# A minibinder for the BRCT domain of rice DNA polymerase lambda

The binder covered a mostly helical surface on the BRCT domain of DNA polymerase lambda from Oryza sativa subsp. japonica, where leucines and alanines lay among charged side chains. No binding was measured; all structures and outcomes here came from computational prediction.

Target sequence: DPDGMFRGVSAFVVPHAVQSRRLEVWKQRLAQMGGRVQEKLAAKGGGGAVTHVLAADAKALLRELDAAWLHRFRGSVVSFEWLEECLKSGERLPEHKFAI

Starting binder, 66 residues in three helices: MEEELKAVLESDTVSEALVNIDKLLAVVARRDAEGDDISDAFKNAVPALKRELQREKAELERMGLN

Predicted structure:
Amino acid sequence: DPDGMFRGVSAFVVPHAVQSRRLEVWKQRLAQMGGRVQEKLAAKGGGGAVTHVLAADAKALLRELDAAWLHRFRGSVVSFEWLEECLKSGERLPEHKFAI
Amino acid sequence: MEEELKAVLESDTVSEALVNIDKLLAVVARRDAEGDDISDAFKNAVPALKRELQREKAELERMGLN
């Protein structure tokens, strides 16, 4: 859906500390509402197409991502609360309020 | 920095992890002061991890599990 609230969002979803069924629902909702779900990060280029990294918490984030990759990443790193609150409100909320 | 982060993640206890994360914070602070290009994402995540570990330790102490 090109007019969905996640238009322009290209997300990598960190799987640690989250039940697999919940991850699949979240990925499906992102895709249904205009977002793109990246299943793999680009090699050492900082993940060119990725705009958002979603994670349960900082531990999950740092366990999944290479420090080198994260050093080059300039997009949004947010908790899953961002996604949940966006879905509850029906609008894309400011990422900085949910920054990890 | 990668070695210090690995030590945090491989710690056997929350108390050990807290000791190791302070070492990581010191390394991050030193490299930041030296002008190294460290992303906001990484600089924010390390203090966030420390806060998560502190909460975990407090919860374990409350439950008597230390």

Each trial made one or more replacements in the reference, meaning the best design up to that point, and was compared with it. Residues belong to the binder unless marked as the target's.

## Trial 1

E10->D shortened an acidic side chain in helix 1 that had no stable target contact. With this replacement, the binder was predicted to hold the target about as firmly. D10 also stayed off the interface, and the reference was unchanged.

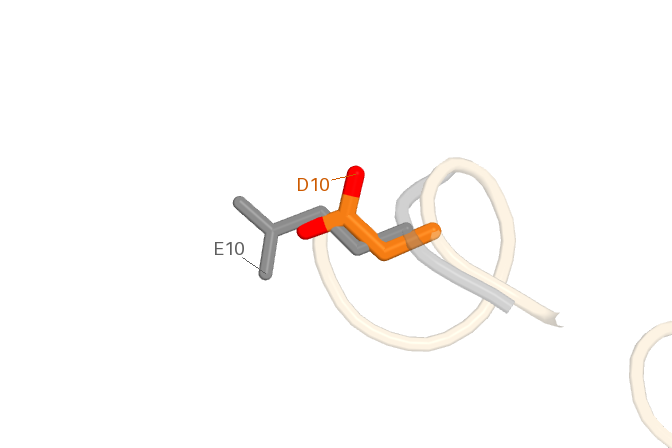
E10->D, with the old side chain in gray and the new in orange; target residues, blue in close-ups, are too distant to appear. Here and below, any dashes link polar atoms that lie close in one sampled model; the discussion ignores those that don't recur across predictions.

## Trial 2

E4->A, D12->E, A33->K and D36->E changed positions outside the interface. Following these replacements, predicted binding was essentially unaltered, and none was kept. Only E36 reached the target, grazing its H71, probably too lightly to matter.

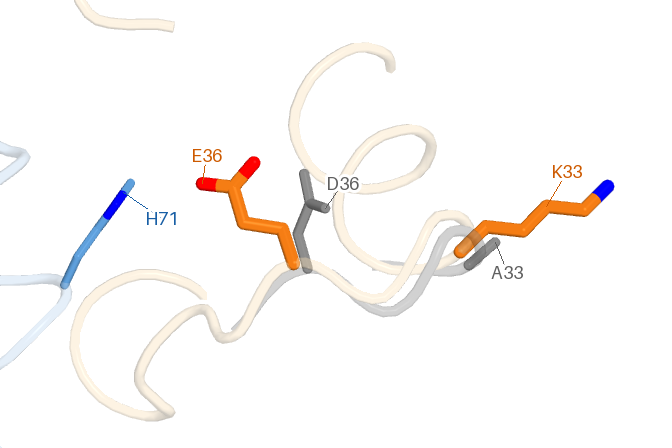
D36->E and A33->K, with target H71.

## Trial 3

S39->W, N44->V, L49->M and E52->H came together. S39 had hydrogen-bonded to the backbone of target L70, N44 had grazed target I100, and L49 had rested on target K59 and L62. E52 had hydrogen-bonded to the backbone of target A58 and K59.

The binder was modified through all four, and its predicted affinity fell sharply. It could not be placed reliably on the target. Lost hydrogen bonds were a plausible cause, though no replacement was isolated.

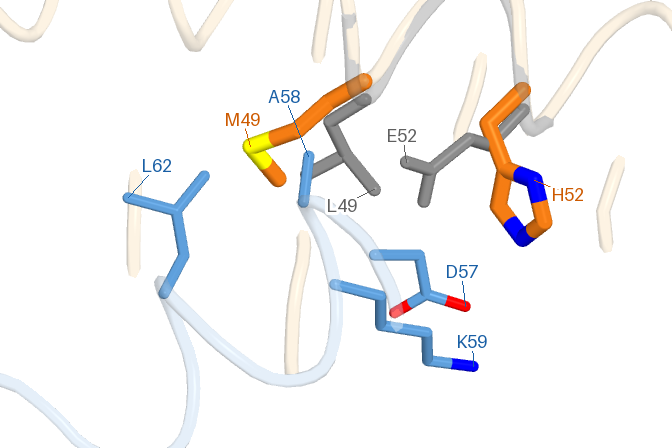
E52->H and L49->M overlaid on the reference pose, with target D57, A58, K59 and L62.

## Trial 4

S39->A removed the hydroxyl from a loop residue that bonded to the backbone of target L70 and lay against target H71. With alanine there, the modelled binder held the target less firmly. A39 still touched target H71, but the hydrogen bond was gone, as was A41's packing against target L70. The hydroxyl probably helped anchor the loop.

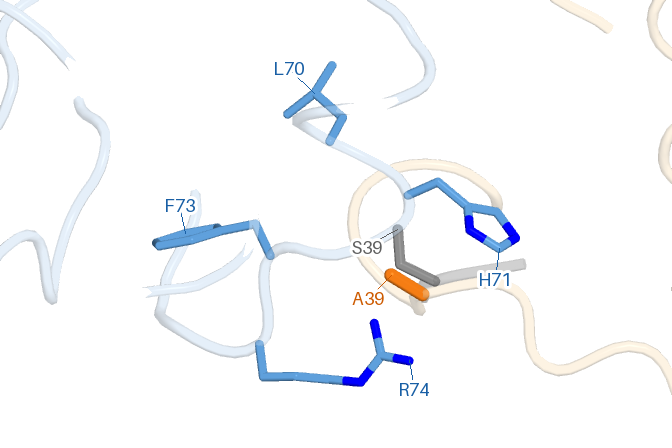
S39->A, with target L70, H71, F73 and R74.

## Trial 5

E52->F replaced the helix 3 glutamate that sat beside target D57 and bonded to the backbone of target A58 and K59. Following this replacement, predicted binding was greatly reduced, and no reliable pose emerged. Target A58 and K59 began a helix, where free backbone NH groups suit a carboxylate. Phenylalanine presumably could not provide such a cap.

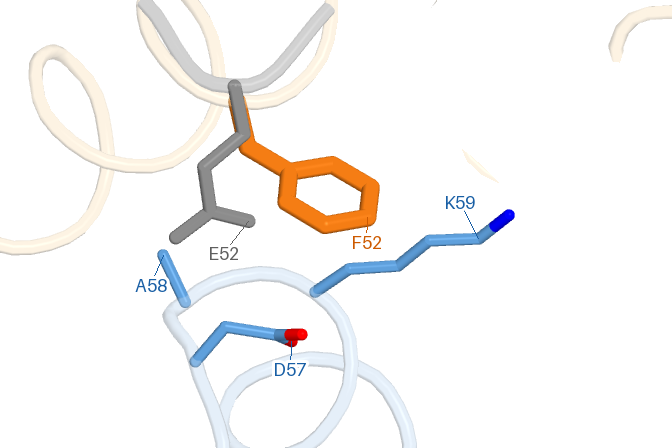
E52->F, with target D57, A58 and K59.

## Trial 6

L9->K, F42->R, A45->I and E52->S were combined. L9 had touched target R63, F42 target L62, A67, L70 and H71, A45 target L62, and E52 target D57 through K59. Modified through these replacements, the binder lost much of its computed affinity.

The pose shifted: K9 met target L62 and L65, I45 met target W69, L70 and V77, R42 had no lasting contact, and S52 only grazed target A58. Putting charge on a nonpolar patch and losing the cap may both have contributed.

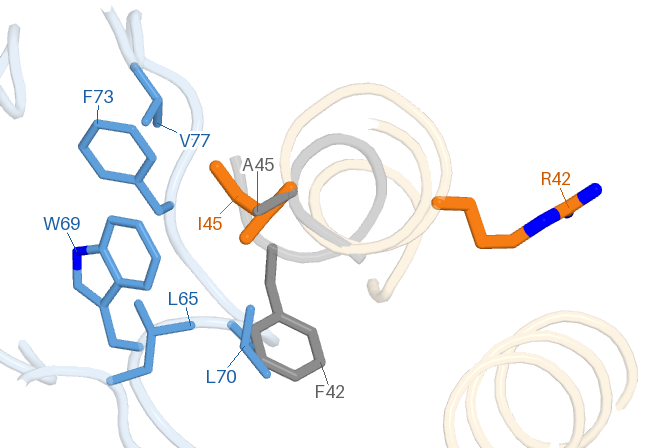
A45->I and F42->R, with the old binder overlaid on the new pose beside target L65, W69, L70, F73 and V77.

## Trial 7

F42->L put a smaller nonpolar side chain in helix 3, where the ring had lain against target L62, A67, L70 and H71. With leucine, the binder was predicted to hold the target more firmly, and this design became the reference.

L42 kept those contacts except target L62, and A41 eased away from target L70. Meanwhile, M1 gained contact with target A67, and E2 met target D66 and bonded to the backbone of target A67. The smaller side chain may have let the binder's N-terminus settle closer.

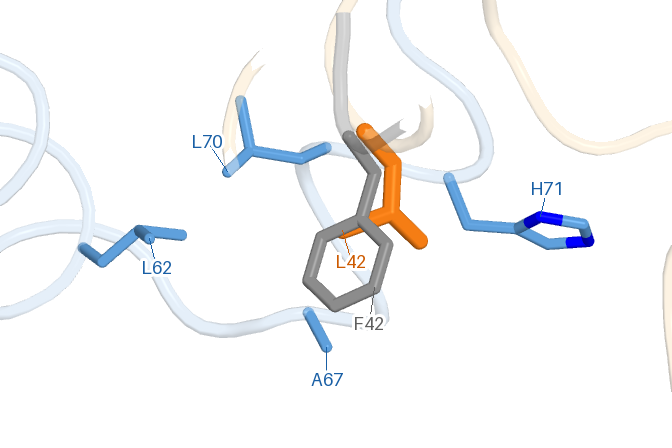
F42->L, with target L62, A67, L70 and H71.

## Trial 8

E10->D was repeated on the new reference, where E10 still lay off the interface. Following the replacement, computed binding was about the same. D10 found no partner on the target either, and was not kept.

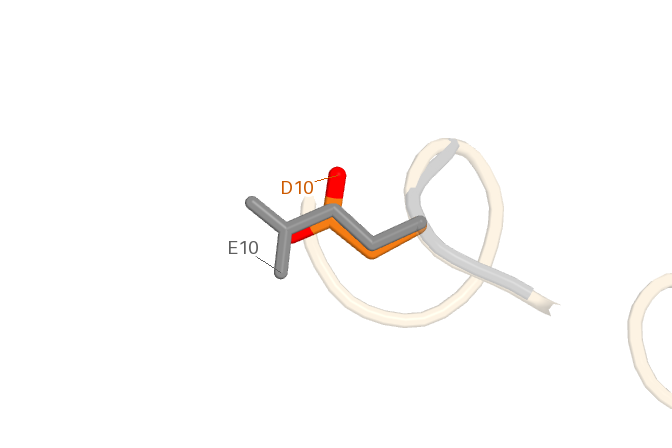
E10->D, with no target residue near enough to show.

## Trial 9

L9->Y, R31->K, I38->E and E52->S were made together. L9 had contacted target R63, I38 and more faintly R31 had touched target H71, and E52 had bonded to target A58 and K59. Once the binder was so modified, its predicted affinity fell steeply. No dependable pose remained. Losing the E52 carboxylate could have sufficed, although the other replacements may have added to the cost.

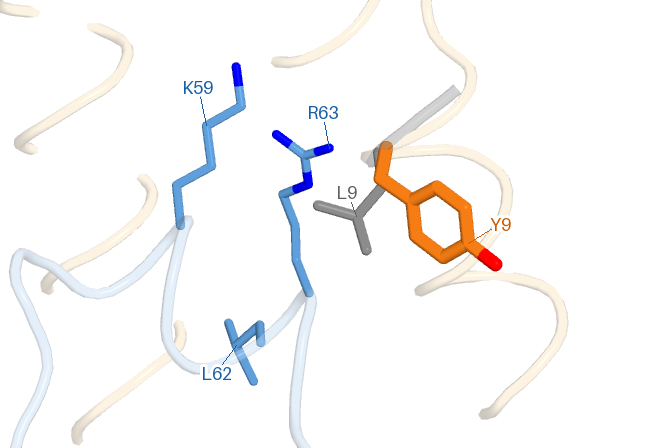
L9->Y overlaid on the reference pose, with target K59, L62 and R63.

## Trial 10

This trial combined M1->G, D37->K, S39->E and A45->F. M1 had touched target A67, D37 had formed a salt bridge with target R74, S39 had bonded to target L70 and H71, and A45 had rested on target L62.

With these replacements, the binder was expected to hold the target far less firmly. Its placement became uncertain. Repulsion between K37 and target R74, the missing serine hydroxyl and crowding by F45 were all possible causes.

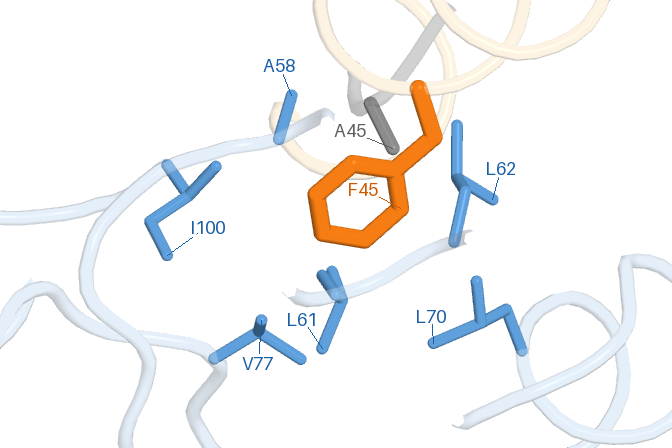
A45->F, with target A58, L61, L62, L70, V77 and I100.

## Trial 11

E10->G, D36->E and V46->L changed residues without stable contacts, while L42->F replaced the leucine lying on target A67, L70 and H71. Following these replacements, predicted binding was strongly reduced.

F42 touched target L62, A67 and L70, while E36 brushed target H71 and L46 target L62. M1 lost its packing against target A67, and E2 against target D66. This partial reversal of trial 7 suggested a role for the ring, though glycine could also have weakened helix 1.

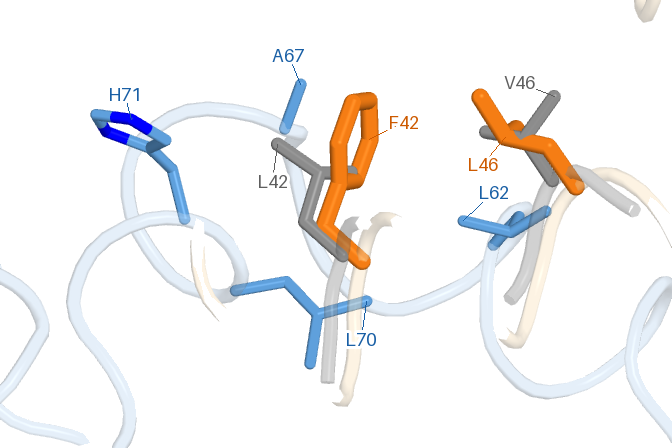
L42->F and V46->L, with target L62, A67, L70 and H71.

## Trial 12

E2->L, R31->Q, N44->M and E52->N came together. E2 had bonded to the backbone of target A67 and A68, and E52 to that of target A58 and K59. R31 had skimmed target H71, and N44 target I100.

Through these replacements, the binder's modelled affinity dropped far below that of the reference. No trustworthy pose was found. Both glutamates had apparently capped target helices, which leucine cannot do and the shorter, neutral asparagine might do poorly.

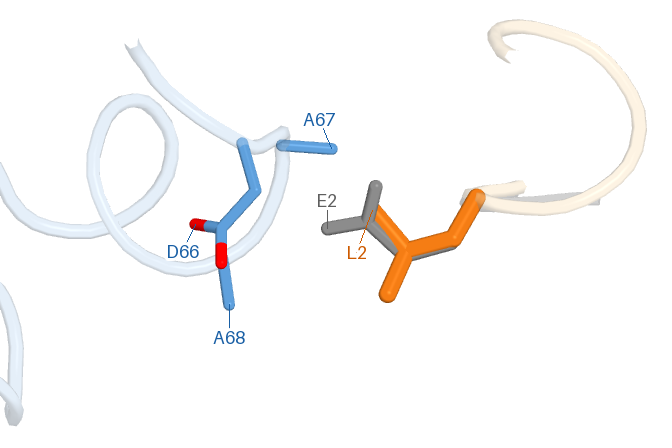
E2->L, with target D66, A67 and A68.

## Trial 13

E52->R reversed the charge of the residue bonded to target A58 and K59, close to the acidic target D57. With arginine, the binder was predicted to hold the target much less firmly, and it could not be positioned with confidence. The glutamate's backbone hydrogen bonds seemed to outweigh any repulsion from target D57.

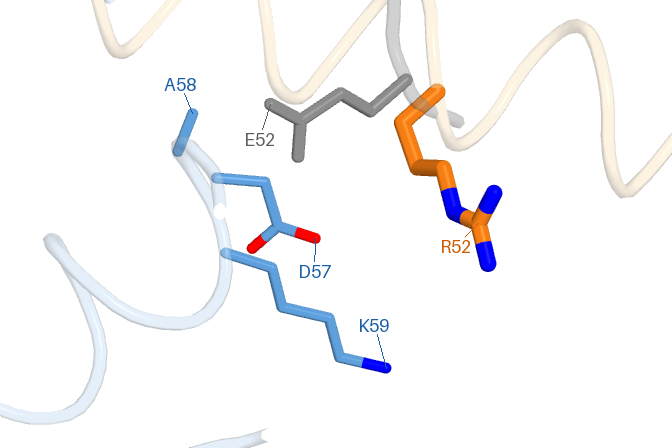
E52->R, with target D57, A58 and K59.

## Trial 14

S15->D, D37->K, L42->F and R62->K were combined. D37 had paired with target R74 and L42 had touched target A67, L70 and H71; the other two lay off the interface. Following these replacements, computed binding was greatly reduced.

K37 only brushed target H71, leaving no salt bridge. F42 met target L62, A67 and L70, and M1 and E2 again lost contacts. The charge reversal and the ring probably shared responsibility.

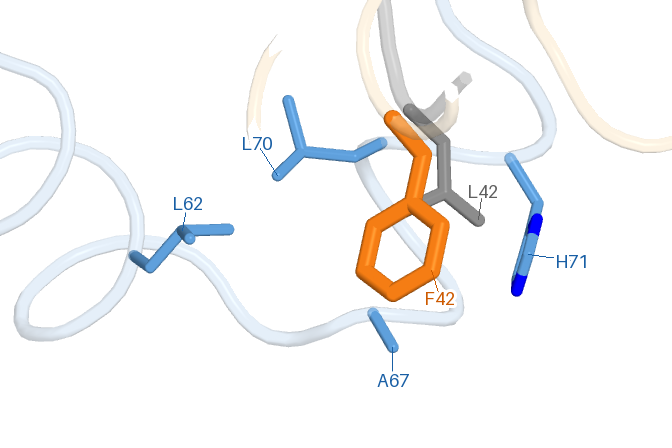
L42->F, with target L62, A67, L70 and H71.

## Trial 15

L9->I, D37->H, I38->S and A45->S changed residues that had contacted target R63, R74, H71 and L62, respectively. The binder was modified through this set, and its expected affinity fell sharply. Without a credible pose, lost charge pairing and poorer nonpolar packing remained tentative explanations.

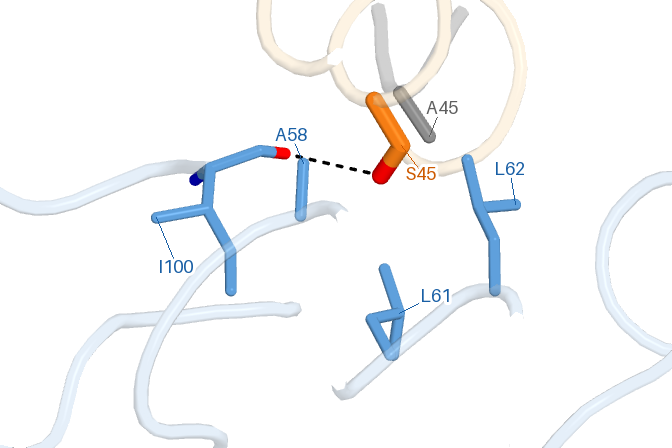
A45->S, with target A58, L61, L62 and I100.

## Trial 16

E10->D, S15->D, P47->A and E61->R changed helical residues that had no lasting target contact. With them, the binder was predicted to hold the target more firmly, and all four entered the reference.

None of the new residues made stable contact. The hydrogen bonding of S39 to target H71 rearranged, and D37 lost a backbone hydrogen bond to target R74, but contacts did not explain the gain. Removing proline may have steadied helix 3, although this was never tested alone.

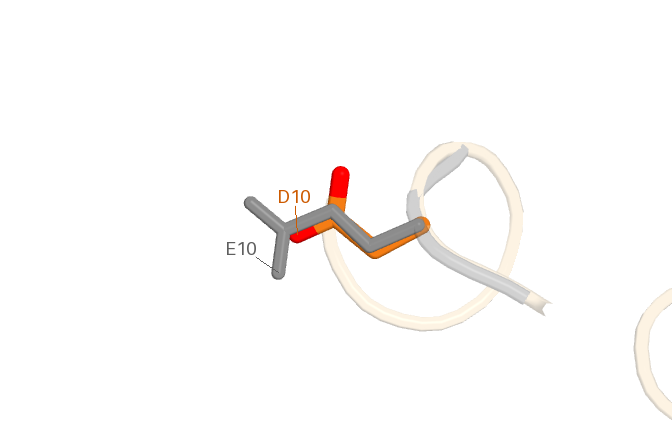
E10->D, with no target residue close enough to appear.

## Trial 17

L9->Y, I38->M, A41->I and N44->Y were made together. L9 had rested on target R63 and I38 on target H71, while A41 had grazed target L70, F73 and V77, and N44 target I100. Following these replacements, predicted binding was greatly reduced. No reliable placement emerged, perhaps because the larger side chains crowded the interface.

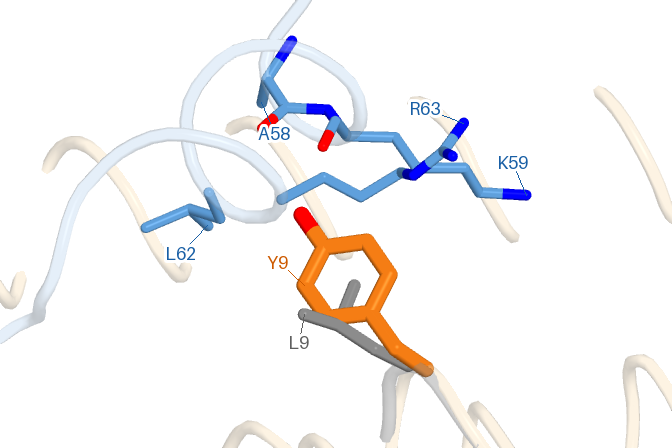
L9->Y overlaid on the reference pose, with target A58, K59, L62 and R63.

## The resulting design

The best design came from trial 16 and carried E10->D, S15->D, F42->L, P47->A and E61->R. Its predicted binding was far better than that of the starting binder, and its interface was modelled with confidence.

Final sequence: MEEELKAVLDSDTVDEALVNIDKLLAVVARRDAEGDDISDALKNAVAALKRELQREKAELRRMGLN

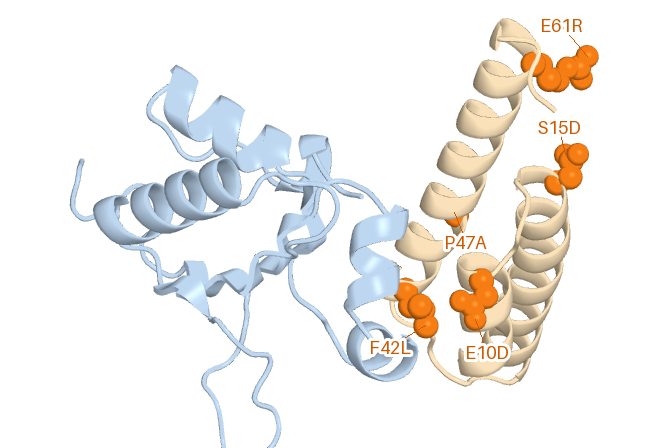
The final complex, with the target in pale blue, the binder in pale orange and side chains that differ from the start as orange spheres.

## What this target wants from a binder

The predictions favored side chains that hydrogen-bond to the target's backbone. The clearest was E52, at target A58 and K59: every design that replaced it fared far worse, including those with only E52->F or E52->R. The hydroxyl of S39, bonded to target L70, also mattered when tested alone. E2 bonded to target A67 and A68, and D37 paired with target R74, although both were replaced only in combinations. A salt bridge from E56 to target K59 went untested.

Between these polar anchors, the predictions favored nonpolar side chains of modest size. Leucine was preferred to phenylalanine at position 42, against target A67, L70 and H71. L5, A45 and L49 covered target L62, while L9, I38 and A48 met target R63, H71 and I100, respectively, though their individual contributions were not isolated.

The predictions argued against removing the E52 carboxylate or the S39 hydroxyl, and against phenylalanine at position 42. Less certainly, because the evidence came from combined replacements, they also disfavored positive charge at positions 37 and 42 and added bulk at positions 9, 41 and 45.